# Fitting a minibinder to a DUF2931 family protein

How can one small protein satisfy a surface that mixes greasy side chains, charges and exposed backbone? Nonpolar groups need cover, charges need compatible neighbors, and backbone groups need hydrogen-bond partners. That is the problem posed by this site, built from strands and loops of a DUF2931 family protein from Bacteroidota. All structures and binding effects here are computed, not measured in a laboratory.

Target sequence, possibly one domain of the protein: MTRLFLLIILFIGQTSFGQSDTSFGKPIFWYRVSDPWAMFMGAEGPPFILYDNGKVLFWKGGGYNVTHLDESEKQELIDELNLRDTLFQKSRFYNATNPDPDGEIMATDNPSYSVFVRLDTMVRVSVYGYISSRDYRKRFPSQVLKIHDFVLNFDADRYTKWIPDKIEVMLSDYSHSPDTPIQWPTDWPNLNSPDTRKQEGYVTSIFLDKKHFSQLTKLIKKRREKQAFEINGKKYFIGYRFPIPGLY

Starting minibinder, 69 residues: RRSRVFRIILEDGQFYVEVRGRRFLLRPGETVVLIEARGYVYMVVVDPEGNLHIRRFRPEDAPYIPRLL

Predicted structure:
């Protein structure tokens, strides 16, 4: 009698917690910085994402963390960052490498800094050129500089560490690797797995359960520079990234 | 003198590279524009996450063009 009600309550509570990942909502503000030297272009995760339900995903301490803003705190953040400013009412591009705003690109191999805002419509403001360059920095919109500094200094009083359920392992051809390759674990997803993405125009990606993340990082750490991974009989260089809810 | 190699245009939320008065749409994760000029190969792309990348390669290094996600 009394024991039966207690068992039912515990079961319901456990199933509710198992679905929390679907509770992120839609991204309404995120910031990205590209790595001009990355092998896998686009693999850099955004260091800060605000979701419409007040969830915040942010990079600090070598990993992602989740915190929650109530509606008042969320509105204060939107106001503090001026996310409704006229700068964010249409998509804009700033070429910081040239004193002429309509001029040609004057330097290559520079990062892009992109602010994405989706409050009413989706807009992005992007700047091309090193923010650390004294001359280039003068050509950044002041609000982009403010957002950059906010994201770099963001911390929360209460947060939890976060890793997604699946890790995206990206593959690049390394068929000419001279060293004996590292063997891909036979019990891991491979090129024939139904979830593996093999789409024209995209890098090939294997999606690995987070329980294997520790072993994945150990294998990557022990890889020699000239050493590939062998997957389904082919040699690859690999990297990984964390899929971000609502962005990919 | 300074060749008009290319410039970047953003219109209606879409990136274009302009080369010699012609515009090429940079579809995220789909389009790679290679421009040979000044003894280099310039690669202009927008990755699937929306980041603009502009990289310069010597012609002998072109086989090592980075992978697009």
């Amino acid at each position: 009698m009394t024991r039966l009600f207690l068992l039912i309550i515990l079961f319901i509570g456990q199933t509710s917690f198992g679905q929390s990942d679907t509770s992120f909502g839609k991204p309404i503000f995120w910031y990205r910085v590209s790595d001009p030297w990355a092998m896998f272009m686009g693999a850099e995760g955004p260091p800060f994402i605000l979701y419409d339900n007040g969830k915040v995903l942010f990079w600090k301490g070598g990993g992602y963390n989740v915190t929650h803003l109530d509606e008042s705190e969320k509105q204060e953040l939107i106001d503090e960052l001026n996310l409704r400013d006229t700068l964010f009412q249409k998509s804009r591009f700033y070429n910081a490498t040239n004193p002429d705003p309509d001029g040609e690109i004057m330097a290559t191999d520079n990062p892009s800094y992109s602010v994405f805002v989706r409050l009413d419509t989706m807009v992005r403001v992007s700047v091309y050129g090193y923010i650390s360059s004294r001359d280039y920095r003068k050509r950044f919109p002041s609000q982009v500089l403010k957002i950059h500094d906010f994201v770099l200094n963001f911390d929360a009083d209460r947060y939890t560490k976060w890793i997604p359920d699946k890790i995206e392992v990206m593959l690049s051809d390394y068929s000419h690797s001279p060293d004996t390759p590292i063997q891909w674990p036979t019990d891991w997803p491979n090129l024939n797995s139904p979830d593996t993405r093999k789409q024209e125009g995209y890098v090939t990606s294997i999606f690995l359960d987070k329980k294997h993340f520790s072993q994945l990082t150990k294998l990557i750490k022990k890889r020699r520079e000239k050493q590939a991974f062998e997957i389904n009989g082919k040699k690859y260089f690999i990297g990984y990234r964390f899929p971000i809810p609502g962005l990919y | 003198r300074r060749s008009r190699v290319f410039r970047i245009i953003l219109e209606d939320g879409q990136f274009y590279v302009e080369v010699r008065g012609r515009r090429f749409l940079l579809r995220p994760g789909e389009t790679v524009v290679l421009i040979e000029a000044r003894g280099y190969v310039y690669m202009v792309v927008v990755d699937p996450e929306g980041n603009l990348h502009i990289r310069r390669f010597r012609p002998e290094d072109a086989p090592y063009i980075p992978r697009l996600l």

Initially, the binder's first strand lies against target F93 and I105, its sixth strand runs past target Y128 and D109, and its tail meets the loop around target M41. Every swap is made in the binder, and each design is built from, and compared with, the best design so far.

## M43L and L69I

Swapped into the starting design, M43L and L69I impair predicted binding. In the binder's fifth strand, L43 touches target M41 as methionine did. At the tail's tip, I69 gains a backbone hydrogen bond with that residue but leaves target R241, while binder F6 loses its backbone pairing with target I105. Neither swap can be blamed separately.

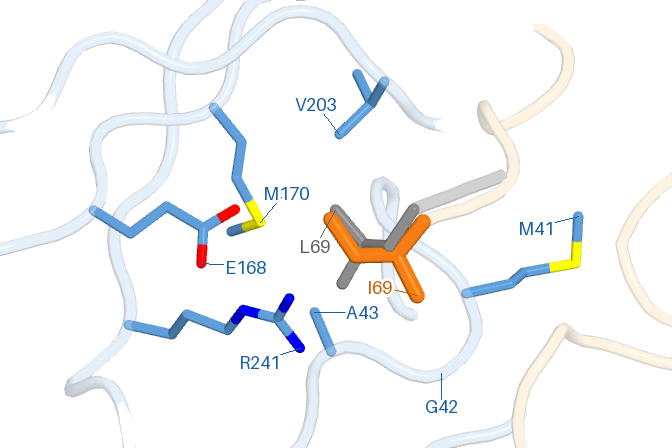
L69I near target M41, M170 and R241, with the old side chain gray, the new one orange and target residues blue. These views use one predicted model apiece and draw its polar contacts as dashes; a bond that most other predictions lack is treated as absent in the text.

## F6H and R55T

According to the model, F6H with R55T greatly decreases binding. Loop residue 6 trades target I105 for E104. In the sixth strand, arginine had lain against target W37 and M41 and hydrogen-bonded to the backbone of P36 and A38. The short threonine bonds only to target D109, and the binder shifts. Lost reach is a plausible cause.

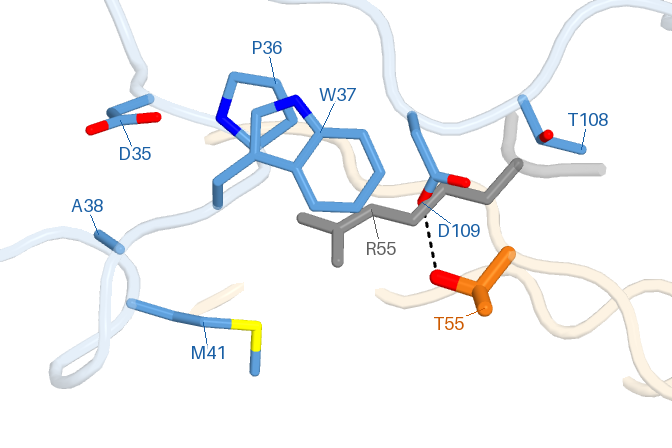
R55T beside target P36, W37, A38 and D109.

## R4K, F6L and Y42R

Introduced together, R4K, F6L and Y42R leave predicted affinity about the same, so they are not kept. Binder residue 4 has little contact either way. L6 preserves the packing and backbone pairing with target I105, and R42, in the fifth strand, still rests on target T108. Neither contact appears to need an aromatic ring.

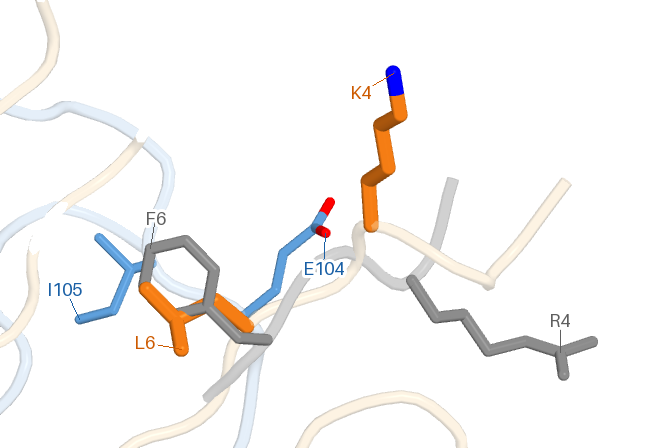
F6L and R4K near target E104 and I105.

## G29F, H53T and I54H

The predicted effect of G29F, H53T and I54H is severely detrimental. Binder loop residue G29 had only grazed the target, but in the sixth strand H53 touched target M41, and I54 nestled against target I105, T108 and Y128. A polar histidine may suit that patch poorly. However, the model cannot place this design reliably, so its contacts are unknown.

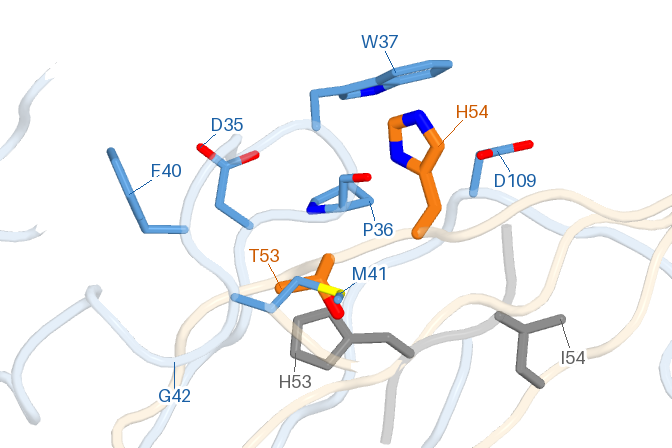
I54H and H53T, laid onto the earlier pose, near target W37, M41 and D109.

## F6Y and R67F

The F6Y and R67F swaps sharply impair modelled binding. Binder Y6 still touches target I105 but no longer pairs with its backbone. In the tail, F67 loses the backbone pairing that R67 made with target M41. Side chains can influence where the backbone sits, and loosening both ends of the binder may explain the cost.

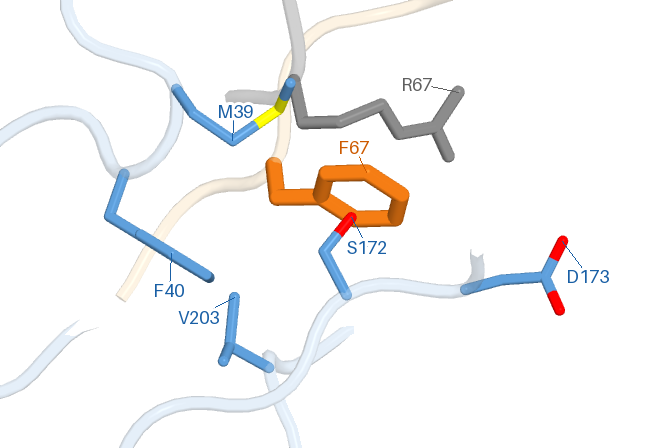
R67F near target M39, F40 and S172.

## E49F and L69I

In the model, E49F with L69I decreases binding. In the loop before the binder's sixth strand, F49 keeps glutamate's contacts with target R32, G42 and Y248 but cannot form its salt bridge with R241. Binder I69 gains target F40 while leaving M170 and V203. Farther away, binder F6 releases target I105, so the loss has several possible sources.

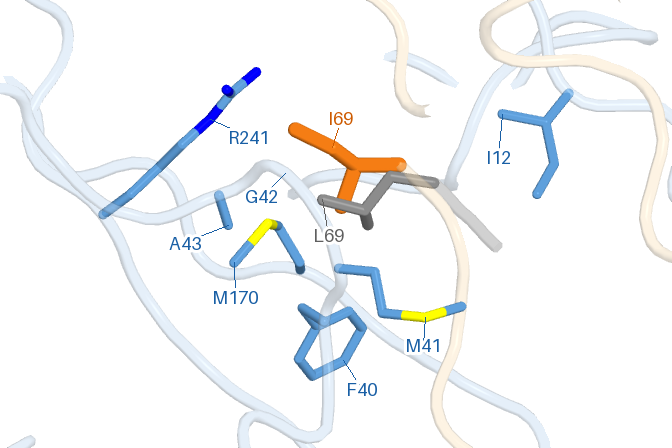
L69I among target F40, M41, G42 and R241.

## S3P and E49F

With S3P and E49F, predicted affinity is badly compromised. Binder loop residue S3 had just brushed target E104, and proline makes no lasting contact. Binder F49 now lies against target R241 without a salt bridge, and F6 again loses its backbone pairing with target I105. Proline may distort the binder's opening loop, though these small contact changes hardly explain so large a drop.

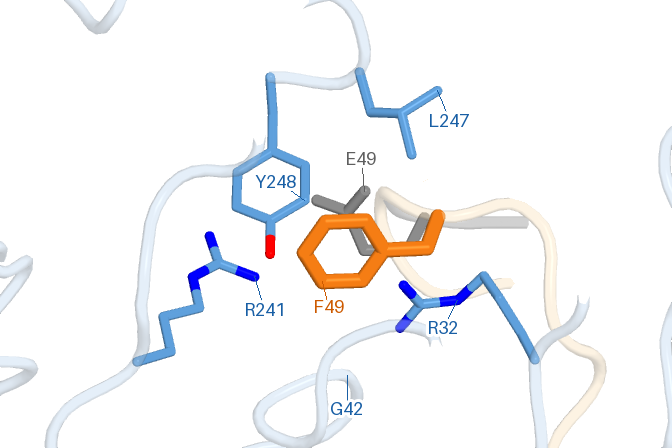
E49F beside target R32, R241 and Y248.

## L10M and I65A

The computed effect of L10M with I65A is favorable, and this becomes the best design so far. In the first strand, M10 keeps leucine's contacts with target S91, R92 and F93 and also reaches R124. A longer, flexible chain may follow this surface better. Tail residue 65 has no stable contact before or after, but an indirect contribution remains possible.

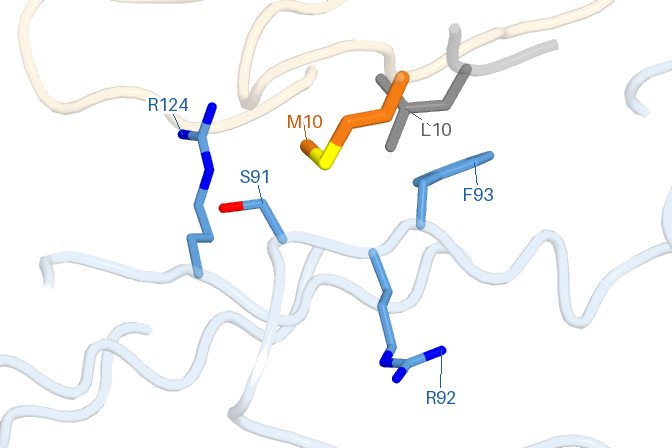
L10M beside target S91, R92, F93 and R124.

## I35A and N51R

Added to the best design so far, I35A and N51R strongly impair predicted binding. Binder residue 35, in the fourth strand, stays clear of the target, though trimming it could weaken the fold. In the sixth strand, N51 had touched target S34. Arginine instead forms a salt bridge with target E44 but sits close to the positive R32, and the binder moves. Repulsion may outweigh the new attraction.

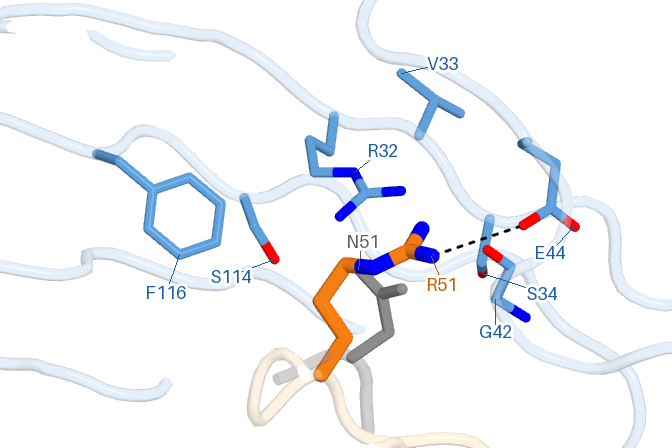
N51R near target R32, G42 and E44.

## G50E and N51M

According to the model, G50E with N51M increases binding, and both swaps are carried forward. Binder G50, at the start of the sixth strand, offered target R124 only a backbone hydrogen bond. Glutamate supplies a salt bridge and also touches target F116. Binder M51 spreads across target R32, V33, S112, Y113, S114 and F116, bringing no charge to R32. Either swap, or both, could account for the gain.

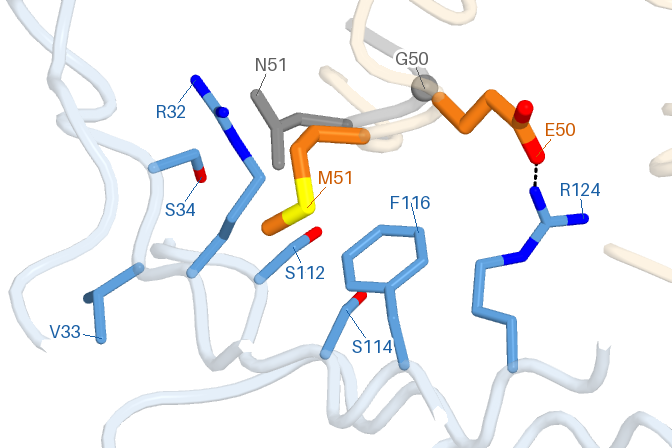
N51M and G50E near target R32, S114, F116 and R124.

## V45A, E49N and L69I

Introduced together, V45A, E49N and L69I improve predicted affinity, making this the best design so far. In the fifth strand, A45 nearly lets go of target M41. Binder N49 replaces salt bridges to target R32 and R241 with hydrogen bonds to R32 and the G42 backbone. Binder I69 gains target F40 and backbone pairing with M41 while retaining M170, V203 and R241.

Position 49 evidently can do without a charge, so the missing salt bridge is a weak explanation for the E49F results. L69I also appears in two poorer designs and cannot simply take the credit.

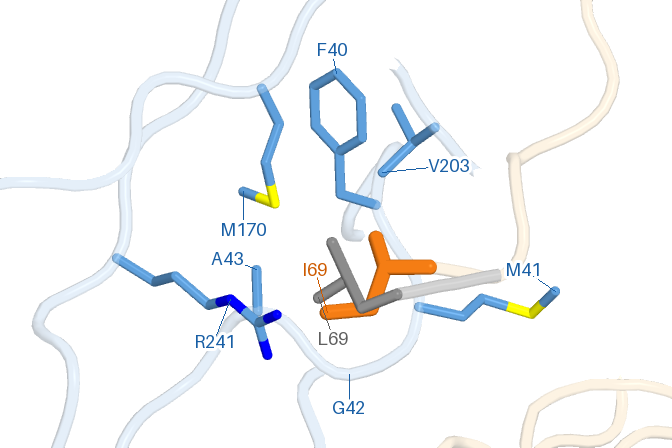
L69I among target F40, M41, M170, V203 and R241.

## R2P and P66A

The predicted effect of R2P with P66A is detrimental. Binder R2, in the opening loop, only skimmed target M106 and A107, and proline loses even that. In the tail, P66 lay against target M39 and M41, whereas alanine makes no persistent contact and the binder repositions. The proline ring probably provides both nonpolar surface and stiffness there.

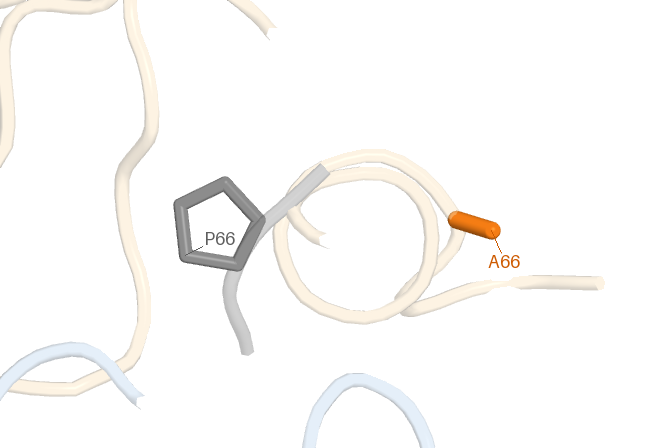
P66A, with the old binder laid onto the new pose and no target residue close enough to draw.

## R7H, R55Y and R56H

The R7H, R55Y and R56H swaps greatly impair modelled binding. In the first strand, H7 loses arginine's hydrogen bond to the target D102 backbone. In the sixth, Y55 keeps target P36 but gives up D35, W37, A38 and M41, while H56 keeps T108 but loses a backbone bond to D109. The pose changes too. Rings seem poor substitutes for arginine's flexible reach and multiple hydrogen-bond donors.

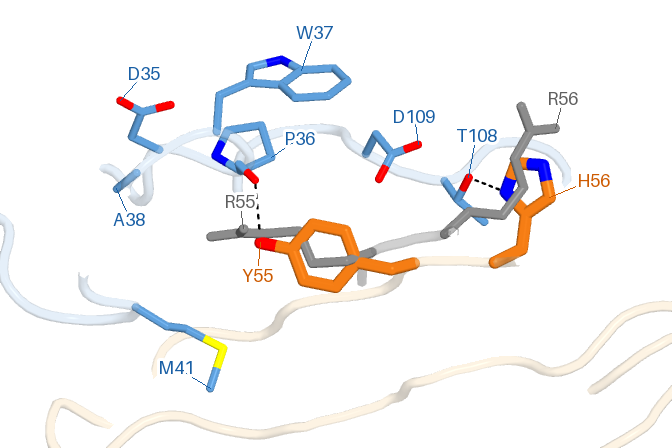
R55Y and R56H near target P36, W37, T108 and D109.

## V5K and H53L

In the model, V5K with H53L decreases binding. Binder loop residue 5, formerly at the edge of target E104, gains a backbone hydrogen bond to it, and L53 touches target M41 just as histidine did. These local contacts do not explain the decline. Elsewhere, binder R55 loosens its hold on target D35 and P36.

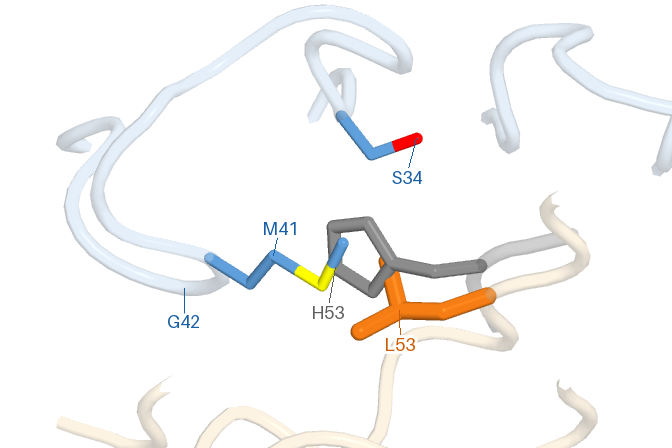
H53L beside target S34, M41 and G42.

## E50D, I54F and P66S

With E50D, I54F and P66S, predicted affinity is compromised. Binder D50 retains the salt bridge with target R124, and F54 keeps isoleucine's partners, adding a backbone bond to target Y128. Binder S66, however, leaves target M39 and M41 for the G201 backbone. The binder shifts, and its F6 loses target I105. The missing proline or the bulkier residue 54 could be responsible.

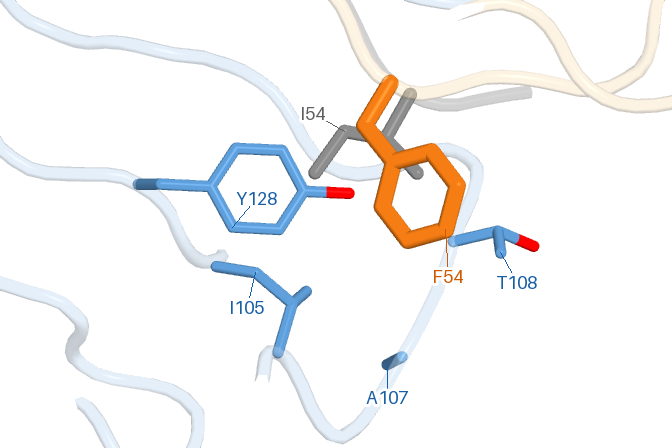
I54F beside target I105, T108 and Y128.

## D47S and E50L

The computed effect of D47S with E50L is unfavorable. In the fifth strand, serine largely withdraws from target G42, which aspartate had touched. Binder L50 lies against target F116 and R124 but forms no salt bridge, and binder N49 loses its hydrogen bond to target R32. Nonpolar contact seems not to repay these polar losses.

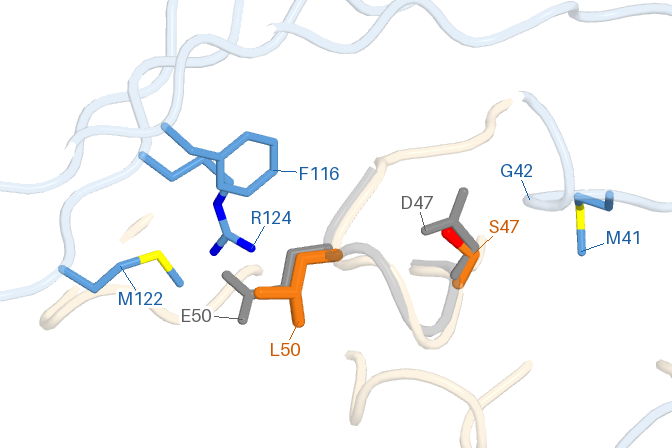
E50L and D47S near target G42, F116 and R124.

## F15V and R55D

Swapped into the best design so far, F15V and R55D severely impair predicted binding. In the second strand, V15 still touches target F93. Binder D55 forfeits all of arginine's contacts with the target loop from D35 to M41 and puts a negative charge near target D109. Lost hydrogen bonds and repulsion are the likely costs.

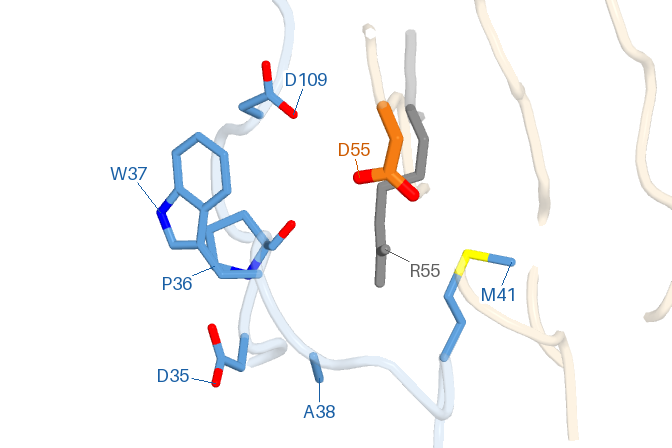
R55D near target D35, P36, W37 and D109.

## M51V and P66A

According to the model, M51V with P66A decreases binding. Of methionine's broad patch, the shorter binder V51 reaches only target R32. Binder A66 again leaves target M39 and M41. Both swaps remove nonpolar contact, so either may contribute.

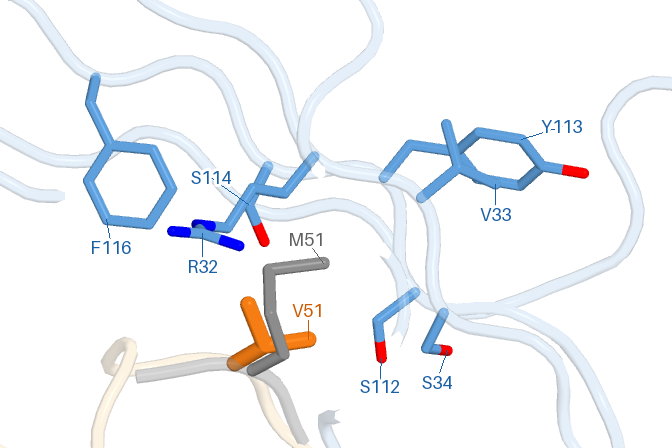
M51V near target R32, V33, S114 and F116.

## The overall best design

The best design carries L10M, V45A, E49N, G50E, N51M, I65A and L69I. It is predicted to bind far better than the start, with a confidently modelled interface.

Final sequence: RRSRVFRIIMEDGQFYVEVRGRRFLLRPGETVVLIEARGYVYMVAVDPNEMLHIRRFRPEDAPYAPRLI

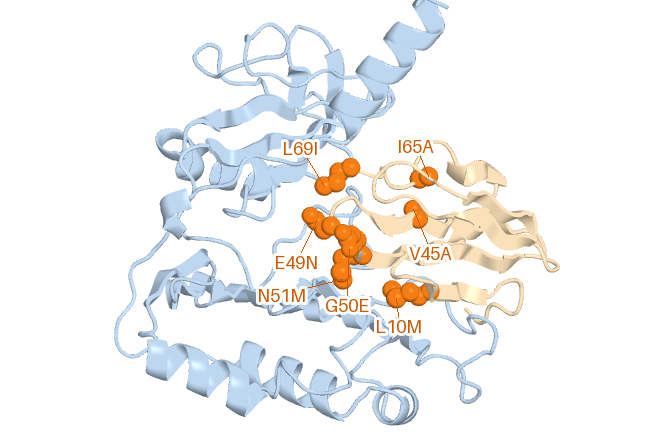
The final complex, with the target pale blue, the binder pale orange and the changed side chains as orange spheres.

## What this target wants

Because swaps always come in groups, preferences at single positions are inferences.

The predictions favor a binder whose sixth strand carries much of the interface: glutamate at 50 against target R124, a long uncharged methionine at 51 across target R32 and F116, and nonpolar L52 and I54 against target Y128. Binder R55 reaches the backbone of target D35, P36 and A38, and every design replacing it fares far worse. Just before this strand, asparagine at 49 offers hydrogen bonds to target R32 and G42.

On one flank, the predictions favor phenylalanine or leucine at binder position 6, with its backbone paired to target I105, followed by arginine at 7 and nonpolar side chains at 8 and 10 over target F93. On the other, they favor keeping binder P66 and R67 along the target M41 loop, with a branched nonpolar residue at 69.

The predictions argue against arginine at binder position 51 near target R32, aspartate at 55 near target D109, phenylalanine at 49 or 67, shortening M51, and removing the tail's proline.